Designing a nanobody against an antiterminator Q family protein from Gilliamella

Target sequence: MIETKVLLKMWSNSIIASGLPNASRPTIYNAPIANRQYLLDEEVERIERAMTDLFNDSPERHSLVKSAYIHKKSCSSIAKIVNCRTDKITLMLSEAEFFIRGRVIDYFKNR

Starting nanobody, numbered sequentially along the chain: DVQLQASGGGSVQAGGSLRLSCVASQNVSSFARLGWYRQVPGSQRERVALISGGSITYAGSVEGRFTISRDNAKNSIYLQMNNLKPEDSAVYYCRASSYMAYWGQGTQVTVSS

Predicted structure:
Amino acid sequence: MIETKVLLKMWSNSIIASGLPNASRPTIYNAPIANRQYLLDEEVERIERAMTDLFNDSPERHSLVKSAYIHKKSCSSIAKIVNCRTDKITLMLSEAEFFIRGRVIDYFKNR
Amino acid sequence: DVQLQASGGGSVQAGGSLRLSCVASQNVSSFARLGWYRQVPGSQRERVALISGGSITYAGSVEGRFTISRDNAKNSIYLQMNNLKPEDSAVYYCRASSYMAYWGQGTQVTVSS
């Protein structure tokens, strides 16, 4: 399976492109995922399902993923905003990424 | 915190029309993806229509017959369903998402031959 951080960056690209008028989206189903900038609609929906599960499990970790990947904030920037140590934020983000990996690995592992 | 209320389902003869409505508790313009999905018992939920990034896509089985639209002033999305067929019978769900998905509770559509 592609690294979860790379997958989430592609997910972020796809969400941001959805907010732009006339945005192009990939339609290539047979290309390896590692060769694409964007996720297909079905792939976005699989990530959204994992993000929904994450929110139900831990709204705080869901908010961290959103801050890091959608709002492009560094862990040190997030730590300053929430007034805690950067290494705590890094660990919590890694835990959230592992949670997401566990929810999507069966879908993405051979793609 | 986001609530979606679907309505407009019912029974109709084949060839007939229905219009589904879905009202959101906040601005529909705040979502990256707005769509309608359907499910028959024993099957996976399938996407019927999607608005994303200014683009609209449809499932092949409904293209030319169904039209998704939105009304930002009414916080609503719609599905106009024309030339309905018995295979269109399902529970229809509206969906809105950006970072996670929110679903309506569903509205039953039944098409008789």

The structures and outcomes described here are computed predictions, plausible but untested by experiment.

1. Does Y99Q leave the binder's affinity intact? No, predicted affinity drops. In CDR3, Y99 rests against the target's K66 and I70, whereas the glutamine variant cannot be placed reliably. A flexible, polar side chain probably makes a poor substitute for the broad aromatic ring.

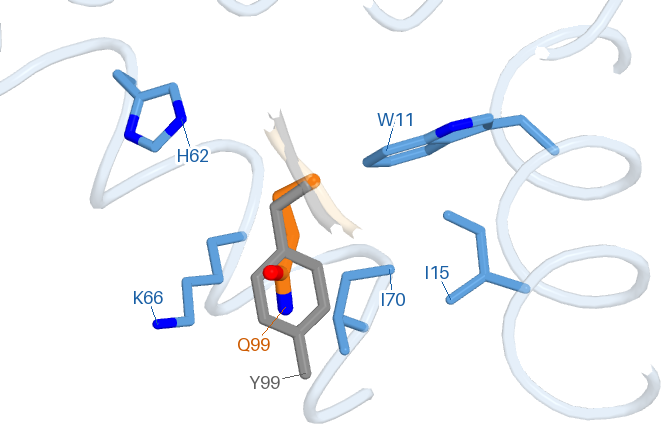
Y99Q, with the old side chain gray, the new one orange, and target residues W11, I15, H62, K66 and I70 blue. Only one of the repeated predictions is pictured each time, with dashes for its possible hydrogen bonds; the text counts only contacts that most of the models share.

2. Does S98D undermine what the parent sequence already does well? Yes, modelled binding weakens. S98 in CDR3 only grazes the target's W11, I15 and E48, and with aspartate the binding arrangement becomes uncertain. Repulsion from the negatively charged E48 is one possible cause.

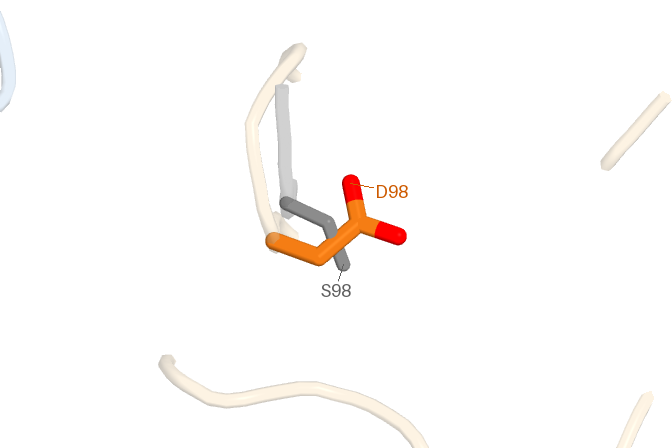
S98D, with no target residue near enough to be drawn.

3. Is the R33Y version a better binder than the parent sequence? No, it is predicted to be far poorer. R33 in CDR1 lies near the target's positive R25, but it touches V44 and forms salt bridges with D41, E45 and E48. No dependable complex emerges with tyrosine, which has no charge to offer these acids.

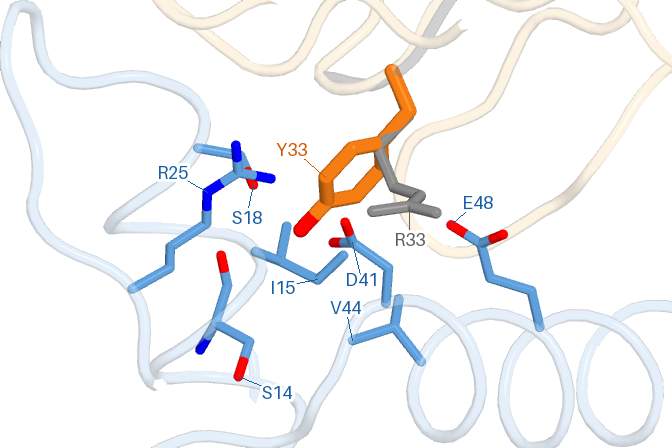
R33Y overlaid on the parent's pose, with target residues including R25, D41, V44 and E48.

4. Does S52K leave affinity intact? Predicted affinity actually rises sharply. S52 in CDR2 hydrogen-bonds to the target's S18 and R25. Lysine lies against S18 and reaches D41, forming a salt bridge that likely outweighs the lost hydrogen bonds. S52K becomes part of the parent sequence.

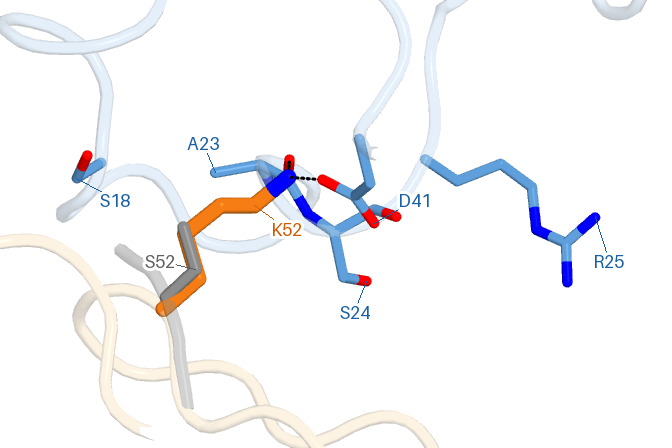
S52K beside target residues S18, R25 and D41.

5. Does R33H undermine the parent sequence's hold on the target? Yes, severely, according to the prediction. Arginine contacts the target's V44 and pairs with D41 and E45, while the histidine variant has no clear placement. Shorter and mostly uncharged, histidine probably cannot sustain those salt bridges.

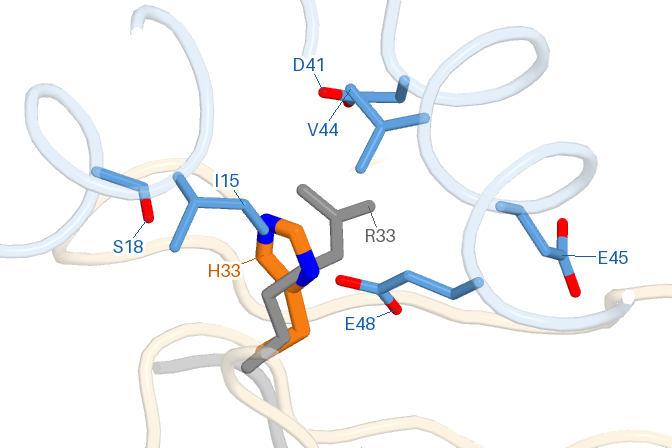
R33H with target residues D41, V44, E45 and E48.

6. Does the S55L version bind better than the parent sequence? No, the two are predicted to be on par. S55 in CDR2 just brushes the target's A23, and leucine finds no lasting contact, so its extra hydrophobic surface seems to go unused. Serine stays.

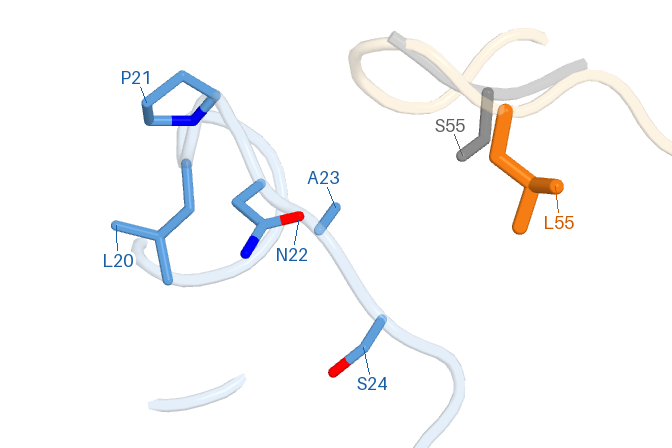
S55L near the target's L20 to S24.

7. Does affinity survive Y99F? Yes, computed affinity is intact. Phenylalanine sits against the target's K66 and I70 just as tyrosine does. Taken with Y99Q, this suggests that the ring matters and the hydroxyl is dispensable. The parent sequence keeps tyrosine.

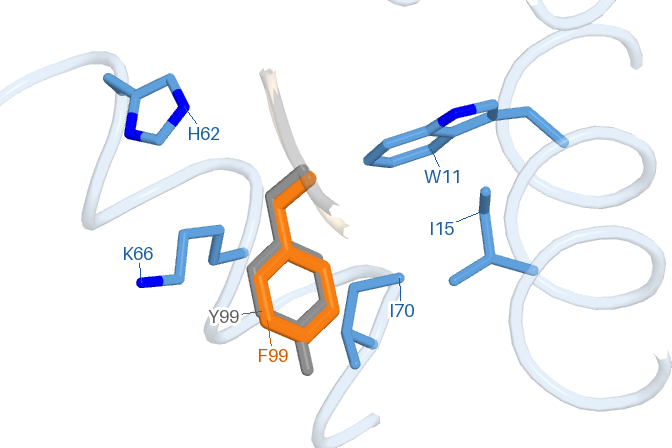
Y99F among target residues W11, I15, H62, K66 and I70.

8. Does A32T undermine what the parent sequence does well? No, modelled binding keeps pace. A32 in CDR1 skims the target's I15 and S18, and threonine settles against S18. The binder's R33 gains a hydrogen bond to S18 but loses its packing against D41 and its salt bridge to E45, while M100 gains contact with the target's M51 and H62. These shifts may cancel out, and the change is not kept.

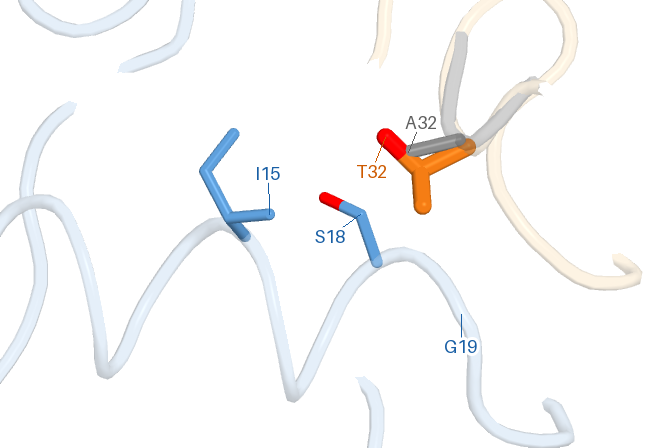
A32T beside target residues I15, S18 and G19.

9. Is the S98L version a better binder than the parent sequence? Yes, it is predicted to bind better. Serine lightly touches the target's W11, I15 and E48, and leucine only brushes the last two, so the contacts do not explain the gain. A nonpolar residue may suit these surroundings better than serine or aspartate. S98L joins S52K in the parent sequence.

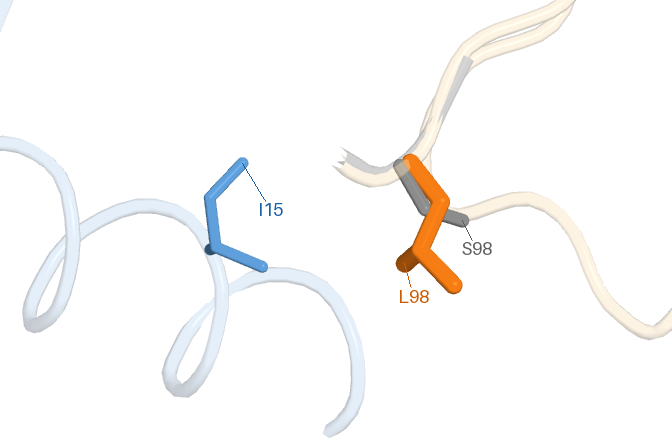
S98L with the target's I15.

10. Does R33K leave affinity intact? No, predicted affinity falls steeply. Arginine pairs with the target's D41 and leans on V44, but the lysine variant yields no trustworthy arrangement. Positive charge alone appears insufficient, and arginine's reach and flat, hydrogen-bonding tip may also be needed.

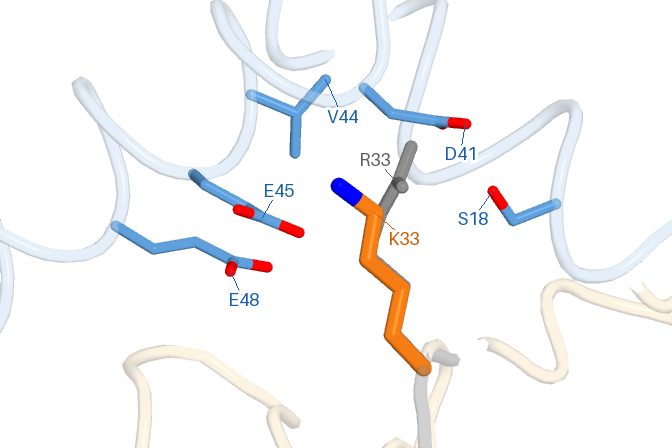
R33K overlaid on the parent's pose, with target residues S18, D41, V44, E45 and E48.

11. Does M100G undermine the parent sequence's fit to the target? Yes, binding is expected to weaken. M100 in CDR3 nestles against the target's M51, T52 and F55, whereas glycine scarcely reaches E48, M51 and T52. The binder's Y99 gains a backbone hydrogen bond to the target's H62, apparently too little to repay the lost packing.

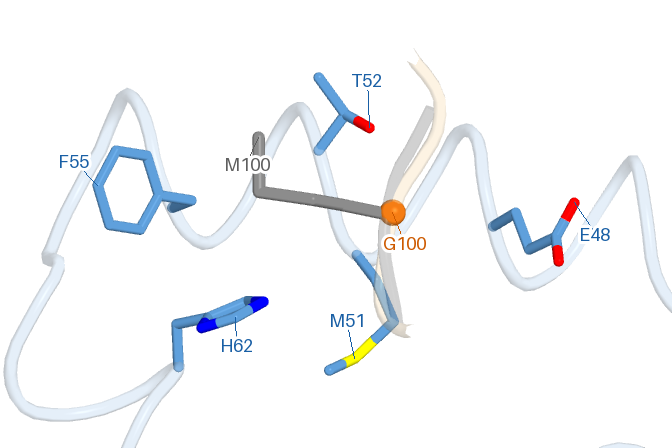
M100G with target residues E48, M51, T52, F55 and H62.

12. Does G53T make a better binder than the parent sequence? No, they are about level in the prediction. G53 in CDR2 has only marginal contact with the target's S18 in this parent, and threonine rests on the neighbouring G19. There seems to be room for a side chain but little reward, and glycine stays.

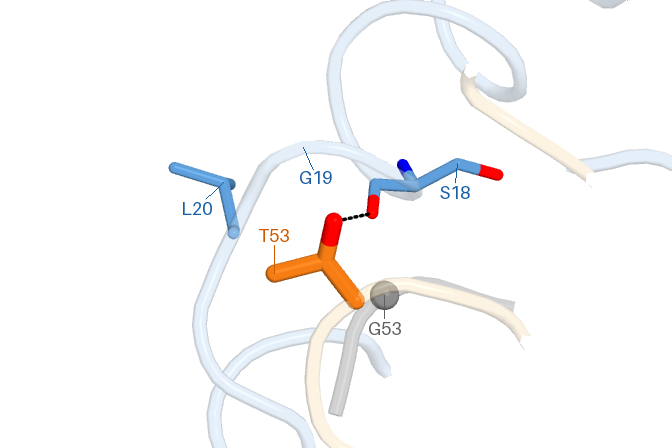
G53T beside target residues S18, G19 and L20.

13. Is affinity preserved with S97Q? No, computed affinity drops a long way. S97 in CDR3 hydrogen-bonds to the target's E48, while glutamine merely presses against it. The binder's A101 loses its backbone hydrogen bond to the target's T52. In CDR1, A32 and R33 gain contacts with the target's S18, but R33 also approaches the like-charged R25. The longer side chain may push the interface out of register.

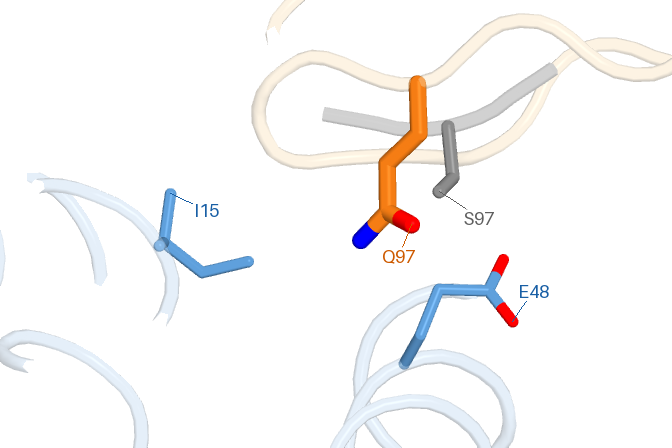
S97Q with target residues I15 and E48.

14. Does M100V undermine what the parent sequence achieves? Yes, modelled binding suffers. Valine keeps methionine's contacts with the target's T52 and F55 but trades M51 for H62. Since glycine also falls short, this position probably prefers a long, flexible hydrophobic side chain.

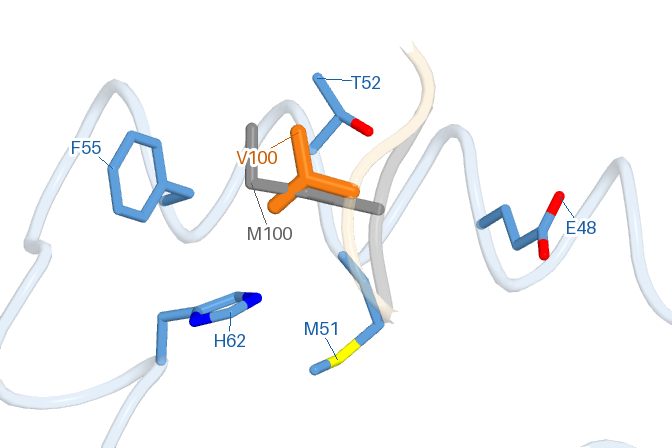
M100V among target residues M51, T52, F55 and H62.

15. Is the R33S version a better binder than the parent sequence? No, it is expected to be much poorer. Arginine contacts the target's D41 and V44, and with serine the binder's position is unresolved. Serine is likely too short and lacks the charge, in keeping with the need for arginine that tyrosine, histidine and lysine suggest.

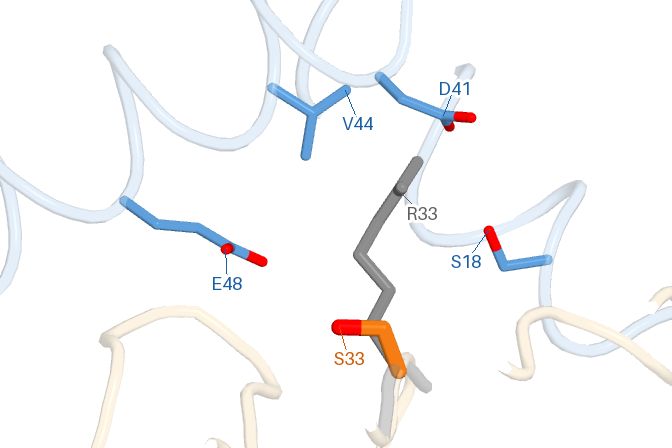
R33S overlaid on the parent's pose, with target residues S18, D41, V44 and E48.

16. Does R95H leave affinity intact? No, predicted affinity declines. R95 in CDR3 forms a salt bridge with the target's E48, which histidine hardly reaches. The binder's R33 and S97 gain contacts with E48, and A32 gains one with I15, while the binder's L50 and Y99 lose their packing against D41 and I15, respectively. The rearrangement does not seem to replace the original charge pair.

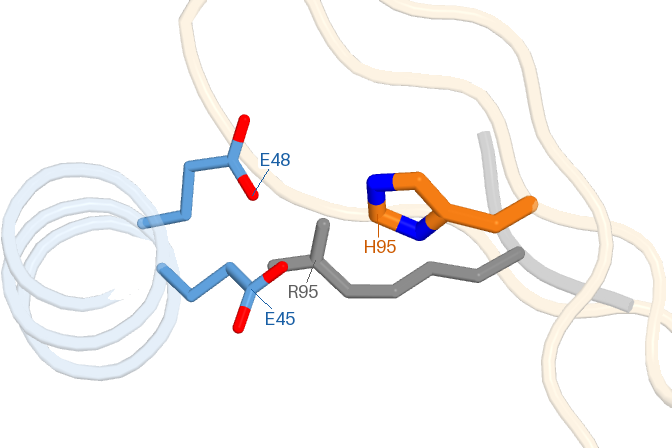
R95H beside target residues E45 and E48.

17. Does A101E undermine what the parent sequence already does well? No, it builds on it, improving predicted binding. In CDR3, glutamate retains alanine's backbone hydrogen bond to the target's T52 and adds packing against R49. The binder's Y99 also gains a backbone hydrogen bond to the target's H62. Attraction to the positive R49 may help, although no salt bridge appears. The change is kept.

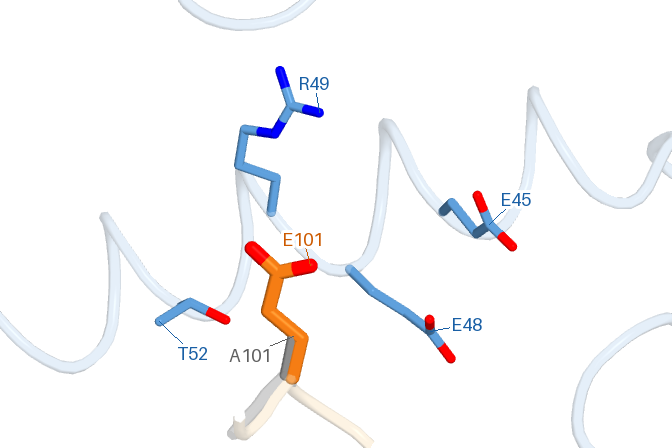
A101E with target residues E45, E48, R49 and T52.

The best design overall is S52K/S98L/A101E. Its interface is modelled with confidence, and it is predicted to bind far better than the starting nanobody.

Final sequence: DVQLQASGGGSVQAGGSLRLSCVASQNVSSFARLGWYRQVPGSQRERVALIKGGSITYAGSVEGRFTISRDNAKNSIYLQMNNLKPEDSAVYYCRASLYMEYWGQGTQVTVSS

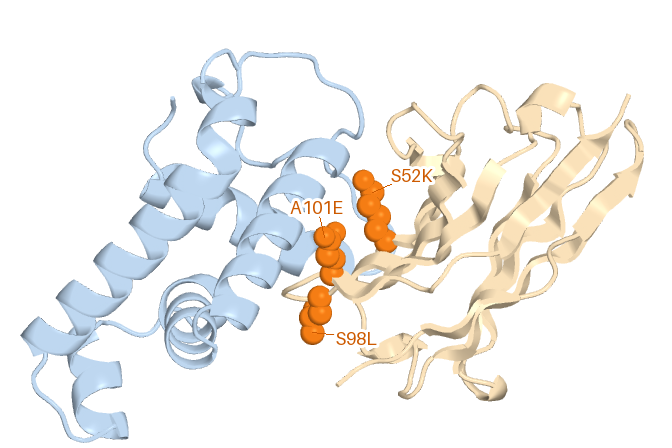
The final complex, with the target pale blue, the binder pale orange and the S52K/S98L/A101E side chains as orange spheres.

The predictions favor a binder that meets the target's acidic helix with long, positive side chains. On the binder, R33 and K52 pair with the target's D41, and R95 pairs with E48, which also accepts a hydrogen bond from the binder's small S97. Framework residues contribute contacts too, though no trial tests them: R47 pairs with the target's E42 and E45, Y37 hydrogen-bonds to E45, and L50 rests on D41.

Further along CDR3, the predictions favor leucine at 98, an aromatic ring at 99 against the target's K66 and I70, methionine at 100 against T52 and F55, and glutamate at 101 beside R49. Binder positions 32, 53 and 55 accept the single change tried at each without clear benefit. The predictions argue against replacing R33, even with lysine, and against histidine at 95, glutamine at 97 or 99, aspartate at 98, and the shorter glycine or valine at 100.